# Editing a minibinder against a Fusobacterium acetyltransferase

The starting design is an 83-residue minibinder that lays two helices against a putative acetyltransferase from Fusobacterium. All structures and binding outcomes here are computed predictions, not lab measurements.

Target sequence: MNILIREAKIKDFEKMNLLFEELDKYHRINLPHIFKKAKVIGRSLEHIENMCRDENSEIFVAESEGQLLGLAEVIKKKNTPYPLKIDREWIVLDTIIVKKEYRGMGIGNMLFDTILDWTKEKGINRIEVNVYEFNESAILFYEGLGFENFSRIMYLEI

Starting binder: GNEEKEYFQGLKDEFLKNLKGMKALIKKGELTKDEVFEQLKMQLQMIATAILEDEDLSEDNKKAFIAELIALYKKAVEEVKAL

Here is the predicted structure of the unmutated complex.
């Protein structure tokens, strides 16, 4: 199976939405108190346009035989200038999706390797990701790539 | 119910918003008509699947919403052809 990692194009819009809807369903099943069925299936065309055109963001896709097997969204961030903080830039890995049927084939690693190259080309040496605690497979994937815990968001229900 | 119709209206509104964006992209030379026809077909299929699998929608509303969706899709295709 030949898998190509490339930048997403606007014409990939609805093929990407097949992957986004798979992720959105996964979130609704596991976090029904946070995620609900929306009047938007996947992402809007405007969102995809903005991600593809903004120099500070990118979507990478894994393609084989006209089908998208996975995607990753990345966004360059910088801190708001503040006298007590050092100015820094970093990459947020906002989304990574591998189609369920194609997991375990190294596609996630291929997408991540491309993200590393993109990050280095921008002169940035830091990637951050937020992952929900229920998602053990994603946590293990990131740990295997060398990610370490940085901060925690904790909650209390009253 | 009124909640079911509001849900479907939202799906139609998003379809029309995306159509407007795609027509603009054709005019800019960034998408071809054939590419847009493929996107419209996929969007129809995704919305129809969401409607048919929805456990909160009545069977009468599923049928009516699918019929409206198909009519909306056909009109969208004709609008793109006319560009």
């Amino acid at each position: 199976m030949n898998i190509l990692i490339r930048e997403a194009k606007i014409k990939d819009f609805e093929k990407m939405n097949l992957l986004f809807e798979e992720l959105d369903k996964y979130h609704r099943i596991n976090l029904p108190h946070i995620f609900k069925k929306a009047k938007v299936i996947g992402r809007s065309l405007e969102h995809i346009e903005n991600m593809c055109r903004d120099e500070n963001s990118e979507i990478f896709v894994a393609e084989s035989e006209g089908q998208l097997l996975g995607l990753a969204e990345v966004i360059k961030k910088k801190n708001t200038p503040y006298p007590l903080k050092i100015d820094r830039e970093w990459i947020v890995l906002d989304t990574i999706i591998v189609k369920k049927e194609y997991r375990g084939m190294g596609i996630g690693n291929m997408l991540f390797d491309t993200i590393l190259d993109w990050t280095k080309e921008k002169g940035i040496n830091r990637i951050e990701v937020n992952v929900y605690e229920f998602n053990e497979s994603a946590i293990l994937f990131y740990e295997g790539l060398g990610f370490e815990n940085f901060s925690r968001i904790m909650y209390l229900e009253i | 119910g009124n909640e079911e119709k509001e849900y479907f209206q939202g799906l139609k509104d998003e379809f029309l918003k995306n159509l407007k964006g795609m027509k603009a992209l054709i005019k800019k030379g960034e998408l071809t008509k054939d590419e847009v026809f493929e996107q419209l077909k996929m969007q129809l299929q995704m919305i129809a699947t969401a409607i048919l699998e929805d456990e909160d929608l009545s069977e009468d509303n599923k049928k009516a919403f699918i019929a409206e969706l198909i009519a909306l899709y056909k009109k969208a295709v004709e609008e793109v052809k006319a560009l």

The binder's helix 1 follows the target's K37–S44 loop and reaches target F13 and L45. Helix 2 rests against target K11, E14 and L18. Each mutant is built on and compared with the template, the best design so far.

## 1. Y7E+E14I+K17R

Which way does Y7E+E14I+K17R move predicted binding? Sharply downward.

Helix 1 gives up three contacts: Y7 against target K37, E14 against target V40, and K17's salt bridge to target E46. Arginine keeps the positive charge but not the bridge.

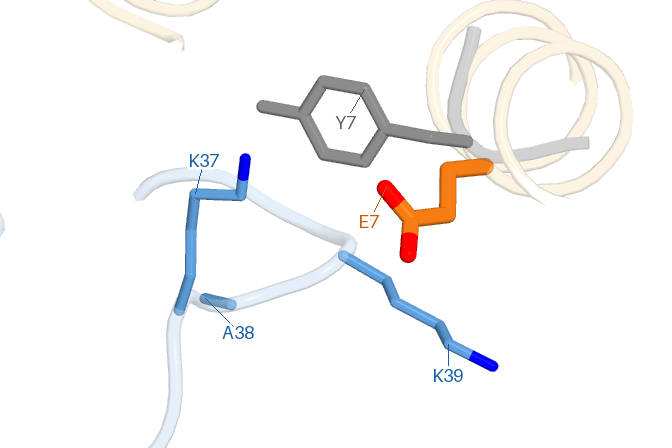
Y7E near target K37, A38 and K39, with the old side chain gray, the new one orange and target residues blue. These views use one predicted model apiece and draw its polar contacts as dashes; a bond that most other predictions lack is treated as absent in the text.

## 2. E30N+L31F+M42Y

Does E30N+L31F+M42Y weaken or strengthen the binder's grip? It weakens the predicted grip.

In the loop between the helices, neutral N30 drops the salt bridge to target R53. Both new rings keep their predecessors' partners, but binder M22 leaves target F13.

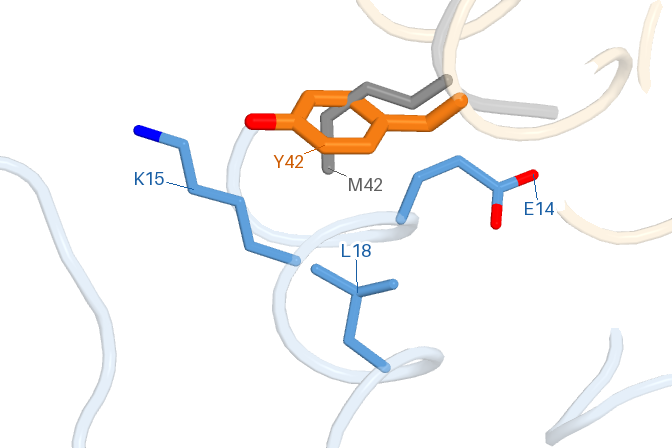
M42Y beside target E14, K15 and L18.

## 3. G10K+L25R+M42Y

How does G10K+L25R+M42Y change engagement with the target? It is predicted to weaken it greatly.

No reliable bound arrangement emerges, so contacts cannot explain the result. One possibility is that charged arginine poorly replaces the leucine lying against target L45.

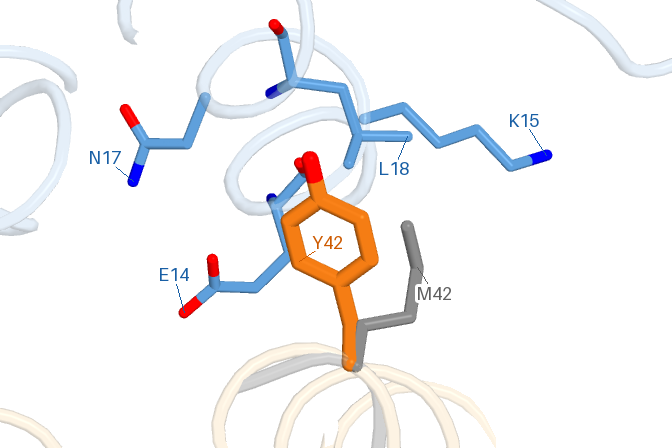
M42Y laid onto the template's pose, near target E14, K15, N17 and L18.

## 4. E14Q+N18D+M22F

What should we expect from E14Q+N18D+M22F? Stronger predicted engagement, making this the new template.

On helix 1, Q14 still meets target V40, and D18 preserves a hydrogen bond to the target's L45 backbone. The larger F22 touches target L45 as well as F13, plausibly covering this hydrophobic patch better. Binder E6 also gains a salt bridge, and L11 a backbone hydrogen bond, to target K39. No single edit can claim the credit.

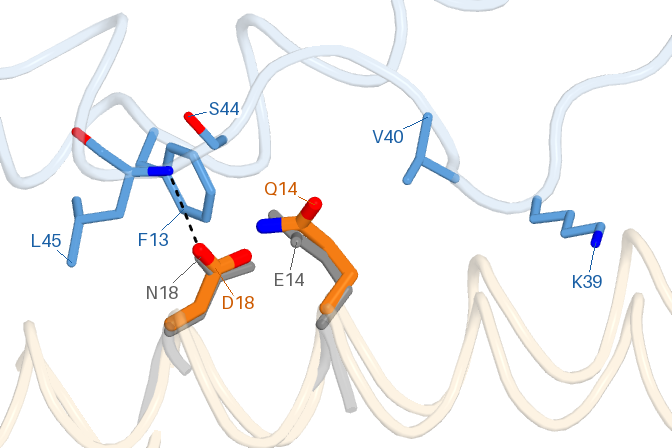
N18D and E14Q with target F13, K39, V40, S44 and L45.

## 5. L11D+E30D+L31F

Could L11D+E30D+L31F weaken the interaction? Yes, it is predicted to.

Binder L11 spans target K39, V40 and I41, whereas short, charged aspartate keeps only V40. D30 loses the bridge to target R53, perhaps because it is one carbon shorter than glutamate.

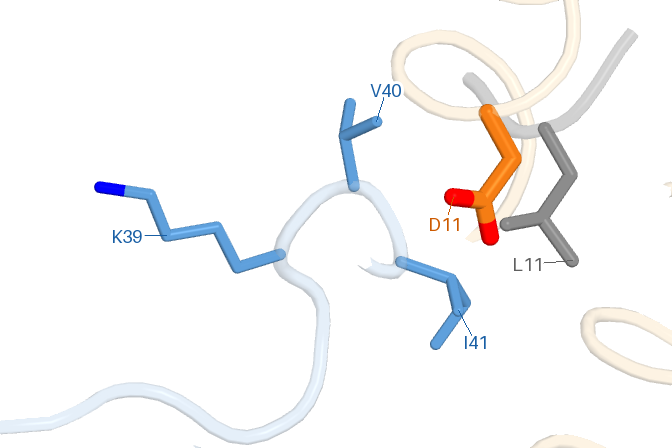
L11D beside target K39, V40 and I41.

## 6. D18Y+M42W+I47D

In what direction does D18Y+M42W+I47D shift computed binding? Far downward.

This mutant cannot be placed on the target with confidence. Crowding by two large rings, or a charge facing hydrophobic target I41, might be responsible.

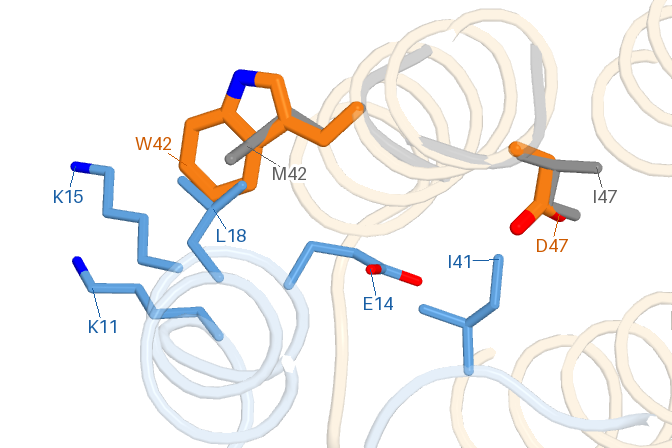
M42W and I47D laid onto the template's pose, near target K11, E14, K15, L18 and I41.

## 7. G21A+L31I+M46Y

Does G21A+L31I+M46Y loosen or tighten the grip? It loosens the modelled grip considerably.

A21 gains contact with target L45, but I31 only grazes target I10 and K11, suggesting that side-chain branching matters there. On helix 2, Y46 trades target N17 for E21.

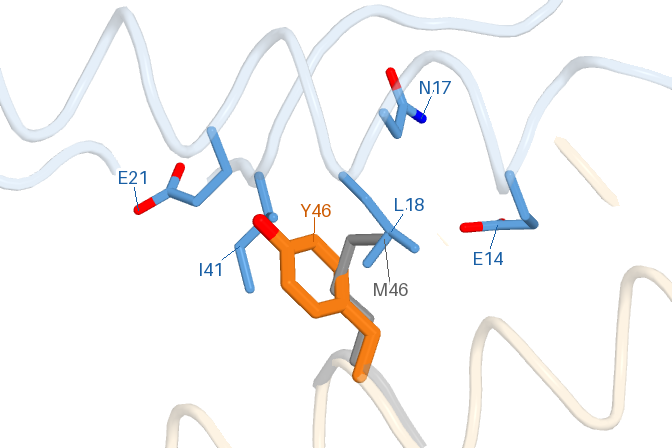
M46Y among target E14, N17, L18, E21 and I41.

## 8. G10Q+D18M

How would G10Q+D18M alter engagement? Predicted engagement becomes much weaker.

Q10 settles against target K39, but M18 loses both packing and the hydrogen bond at target L45. Methionine has no side-chain oxygen to offer the backbone, a likely reason for the drop.

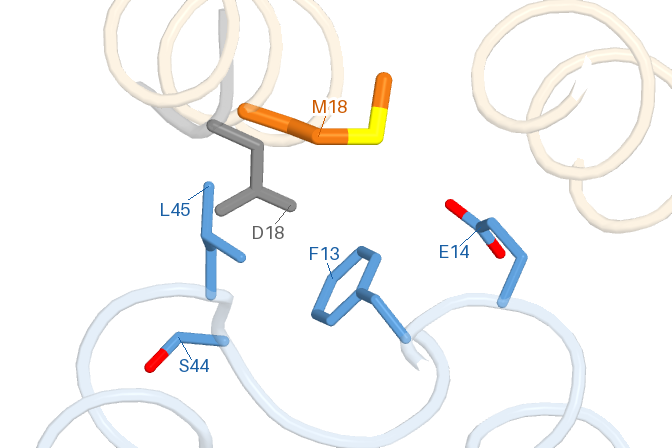
D18M near target F13, E14, S44 and L45.

## 9. D18A+D54K

What is the expected consequence of D18A+D54K? Probably weaker engagement.

Alanine also forfeits the hydrogen bond to target L45. In the loop after helix 2, K54 turns a salt bridge with target K37 into a meeting of positive charges. Either change could hurt.

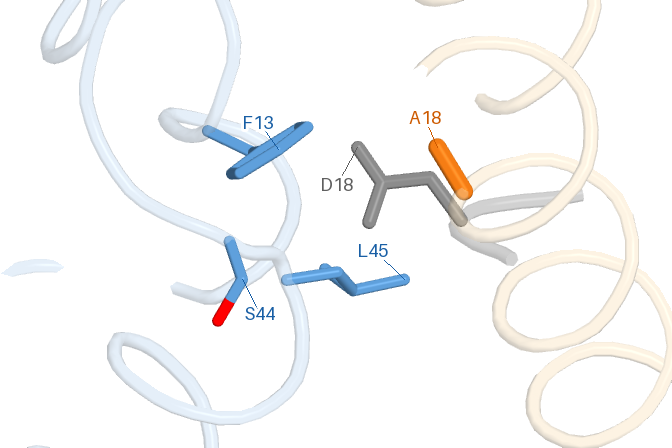
D18A near target F13, S44 and L45.

## 10. Y7F+M42V

Might Y7F+M42V weaken the interaction? Yes, that is the prediction.

Both side chains shrink and reach less of the surface. F7 keeps target K37 but loses A38, while V42 keeps target E14 but loses K15.

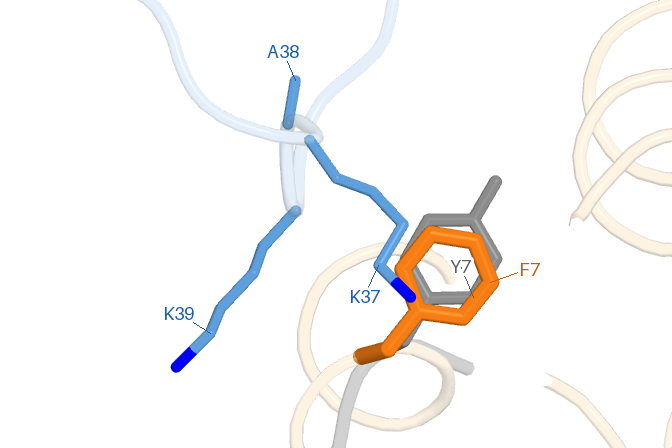
Y7F beside target K37, A38 and K39.

## 11. L11E+L31S

Where does L11E+L31S take predicted binding? Steeply downward.

E11 hydrogen-bonds to the target's V40 backbone but gives up target I41 and the backbone bond to K39. Little S31 lets go of target I10 and K11. The new polar bond apparently cannot repay the lost hydrophobic packing.

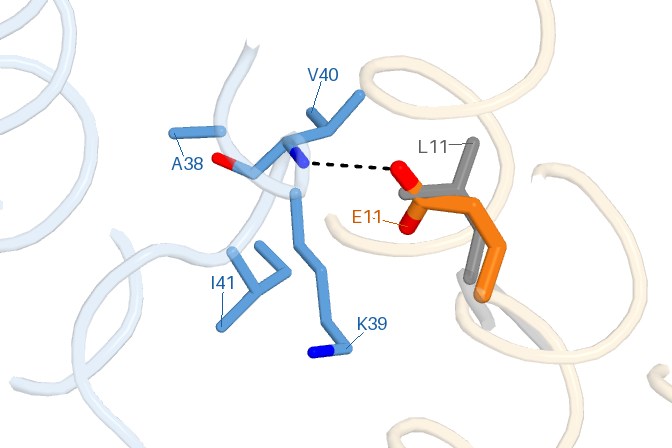
L11E along target A38, K39, V40 and I41.

## 12. F22Y+L25S+D54W

Is the grip weaker or stronger with F22Y+L25S+D54W? Much weaker, as modelled.

Y22 and S25 add hydrogen bonds to target E14 and E49, respectively. However, serine abandons target L45, and W54 cannot form a salt bridge with target K37. Hydrogen bonds must compete with water, so the additions may be worth little.

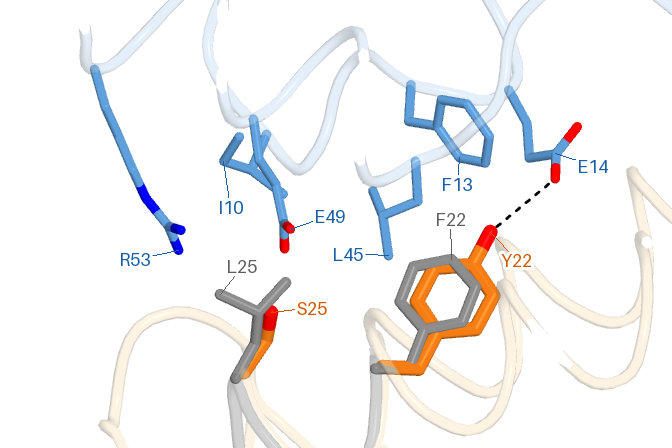
F22Y and L25S with target I10, F13, E14, L45, E49 and R53.

## 13. G21W+L25Y+D54S

How does G21W+L25Y+D54S affect engagement? It greatly weakens computed engagement.

The new helix 1 rings add contacts, reaching target E46 and I10, while S54 loses the bridge to target K37. That loss may contribute, but the contacts do not readily explain so large a fall.

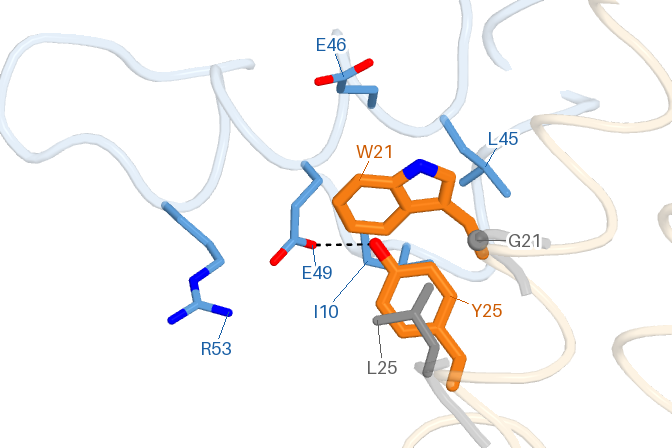
L25Y and G21W with target I10, L45, E46, E49 and R53.

## 14. L31Y+E35W

What would you predict for L31Y+E35W? Probably weaker engagement.

Both rings lie against target I10 and K11 and hydrogen-bond to the latter's backbone. Yet target K11 loses its salt bridge with binder E35 and its hydrogen bond with binder Q39, seemingly a poor exchange.

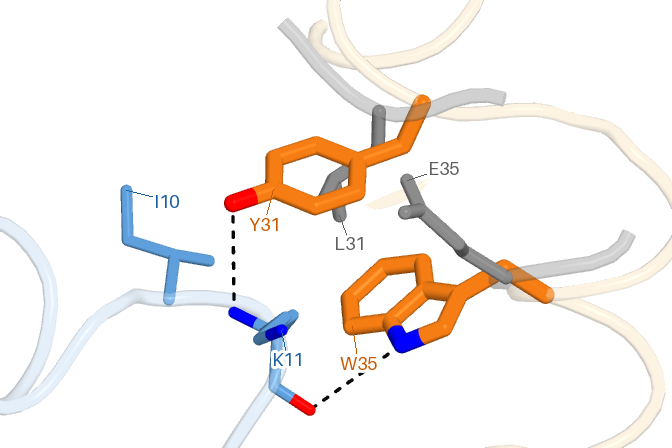
L31Y and E35W beside target I10 and K11.

## 15. M46I+I47L+D54P

Could M46I+I47L+D54P weaken the interaction? Yes, weakening is expected.

On helix 2, I46 swaps target N17 for E14, and L47 stays against target I41. P54 still touches target K37 but has no charge to pair with it, a plausible cost.

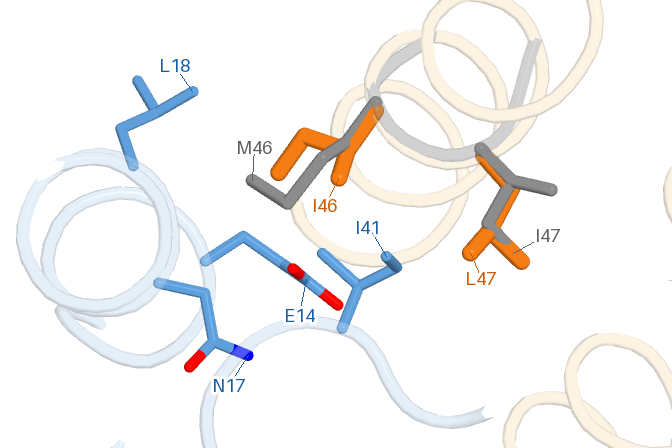
M46I and I47L near target E14, N17, L18 and I41.

## 16. Q39N+Q43M

Which way does Q39N+Q43M move predicted binding? Upward, and both edits join the template.

On helix 2, the shorter N39 retains hydrogen bonds to the target backbone at K11 and E14. M43 gives up a hydrogen bond to target E14 but now touches F13 too, possibly improving hydrophobic coverage. Binder E38 also gains a salt bridge with target K15.

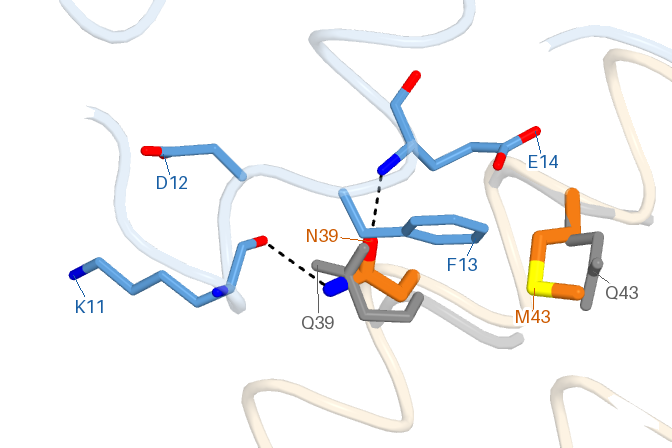
Q39N and Q43M beside target K11, D12, F13 and E14.

## 17. L11F+M43R+K81R

Does L11F+M43R+K81R weaken or strengthen the grip? It strengthens the predicted grip, and all three edits stay.

F11 preserves leucine's contacts with target K39, V40 and I41 using a larger hydrophobic surface. R43 leaves target F13 but forms a salt bridge with target E14 and a hydrogen bond to the target's I41 backbone, plausibly tying helix and loop together. R81, on helix 3, makes no lasting target contact. No edit's share is isolated.

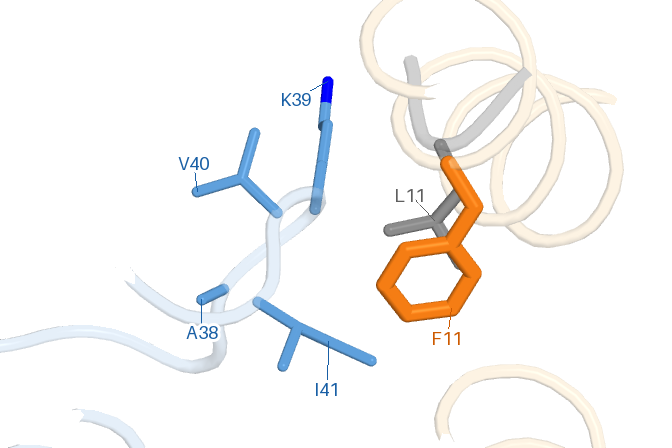
L11F along target A38, K39, V40 and I41.

## What this target wants

The best design is mutant 17, predicted to bind far better than the start. It carries L11F+E14Q+N18D+M22F+Q39N+Q43R+K81R.

Final binder: GNEEKEYFQGFKDQFLKDLKGFKALIKKGELTKDEVFENLKMRLQMIATAILEDEDLSEDNKKAFIAELIALYKKAVEEVRAL

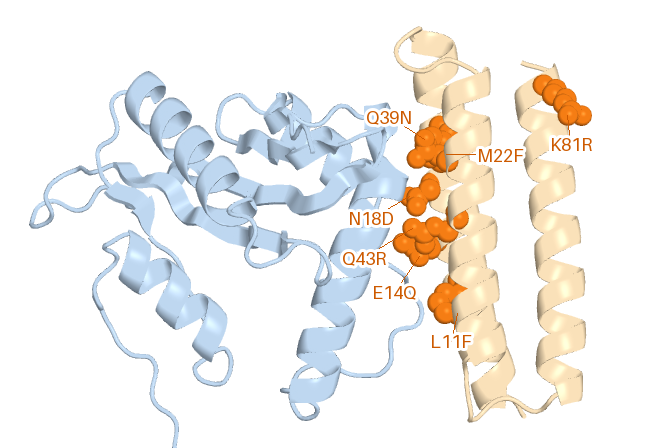
The final complex, with the target pale blue, the binder pale orange and side chains that differ from the start as orange spheres.

Because edits came in groups, preferences at single positions are inferences. The predictions favor hydrophobic binder residues at three places: F11 on the target's K39–I41 stretch, F22 and L25 around target L45, and L31 against target I10 and K11. They also favor keeping binder Y7 and the flexible methionines at 42 and 46.

Among polar contacts, they favor a small hydrogen-bond acceptor at binder position 18, N39 facing the target backbone, and R43 linking target E14 and I41. Binder K17, E30 and D54 supply opposite charges for target E46, R53 and K37, respectively.

The predictions disfavor acids at binder position 11, serine in place of interface leucines, and losing the acid at 54. They also warn against adding rings indiscriminately: every mutant with an aromatic at binder position 31 or 42 fares worse than its template.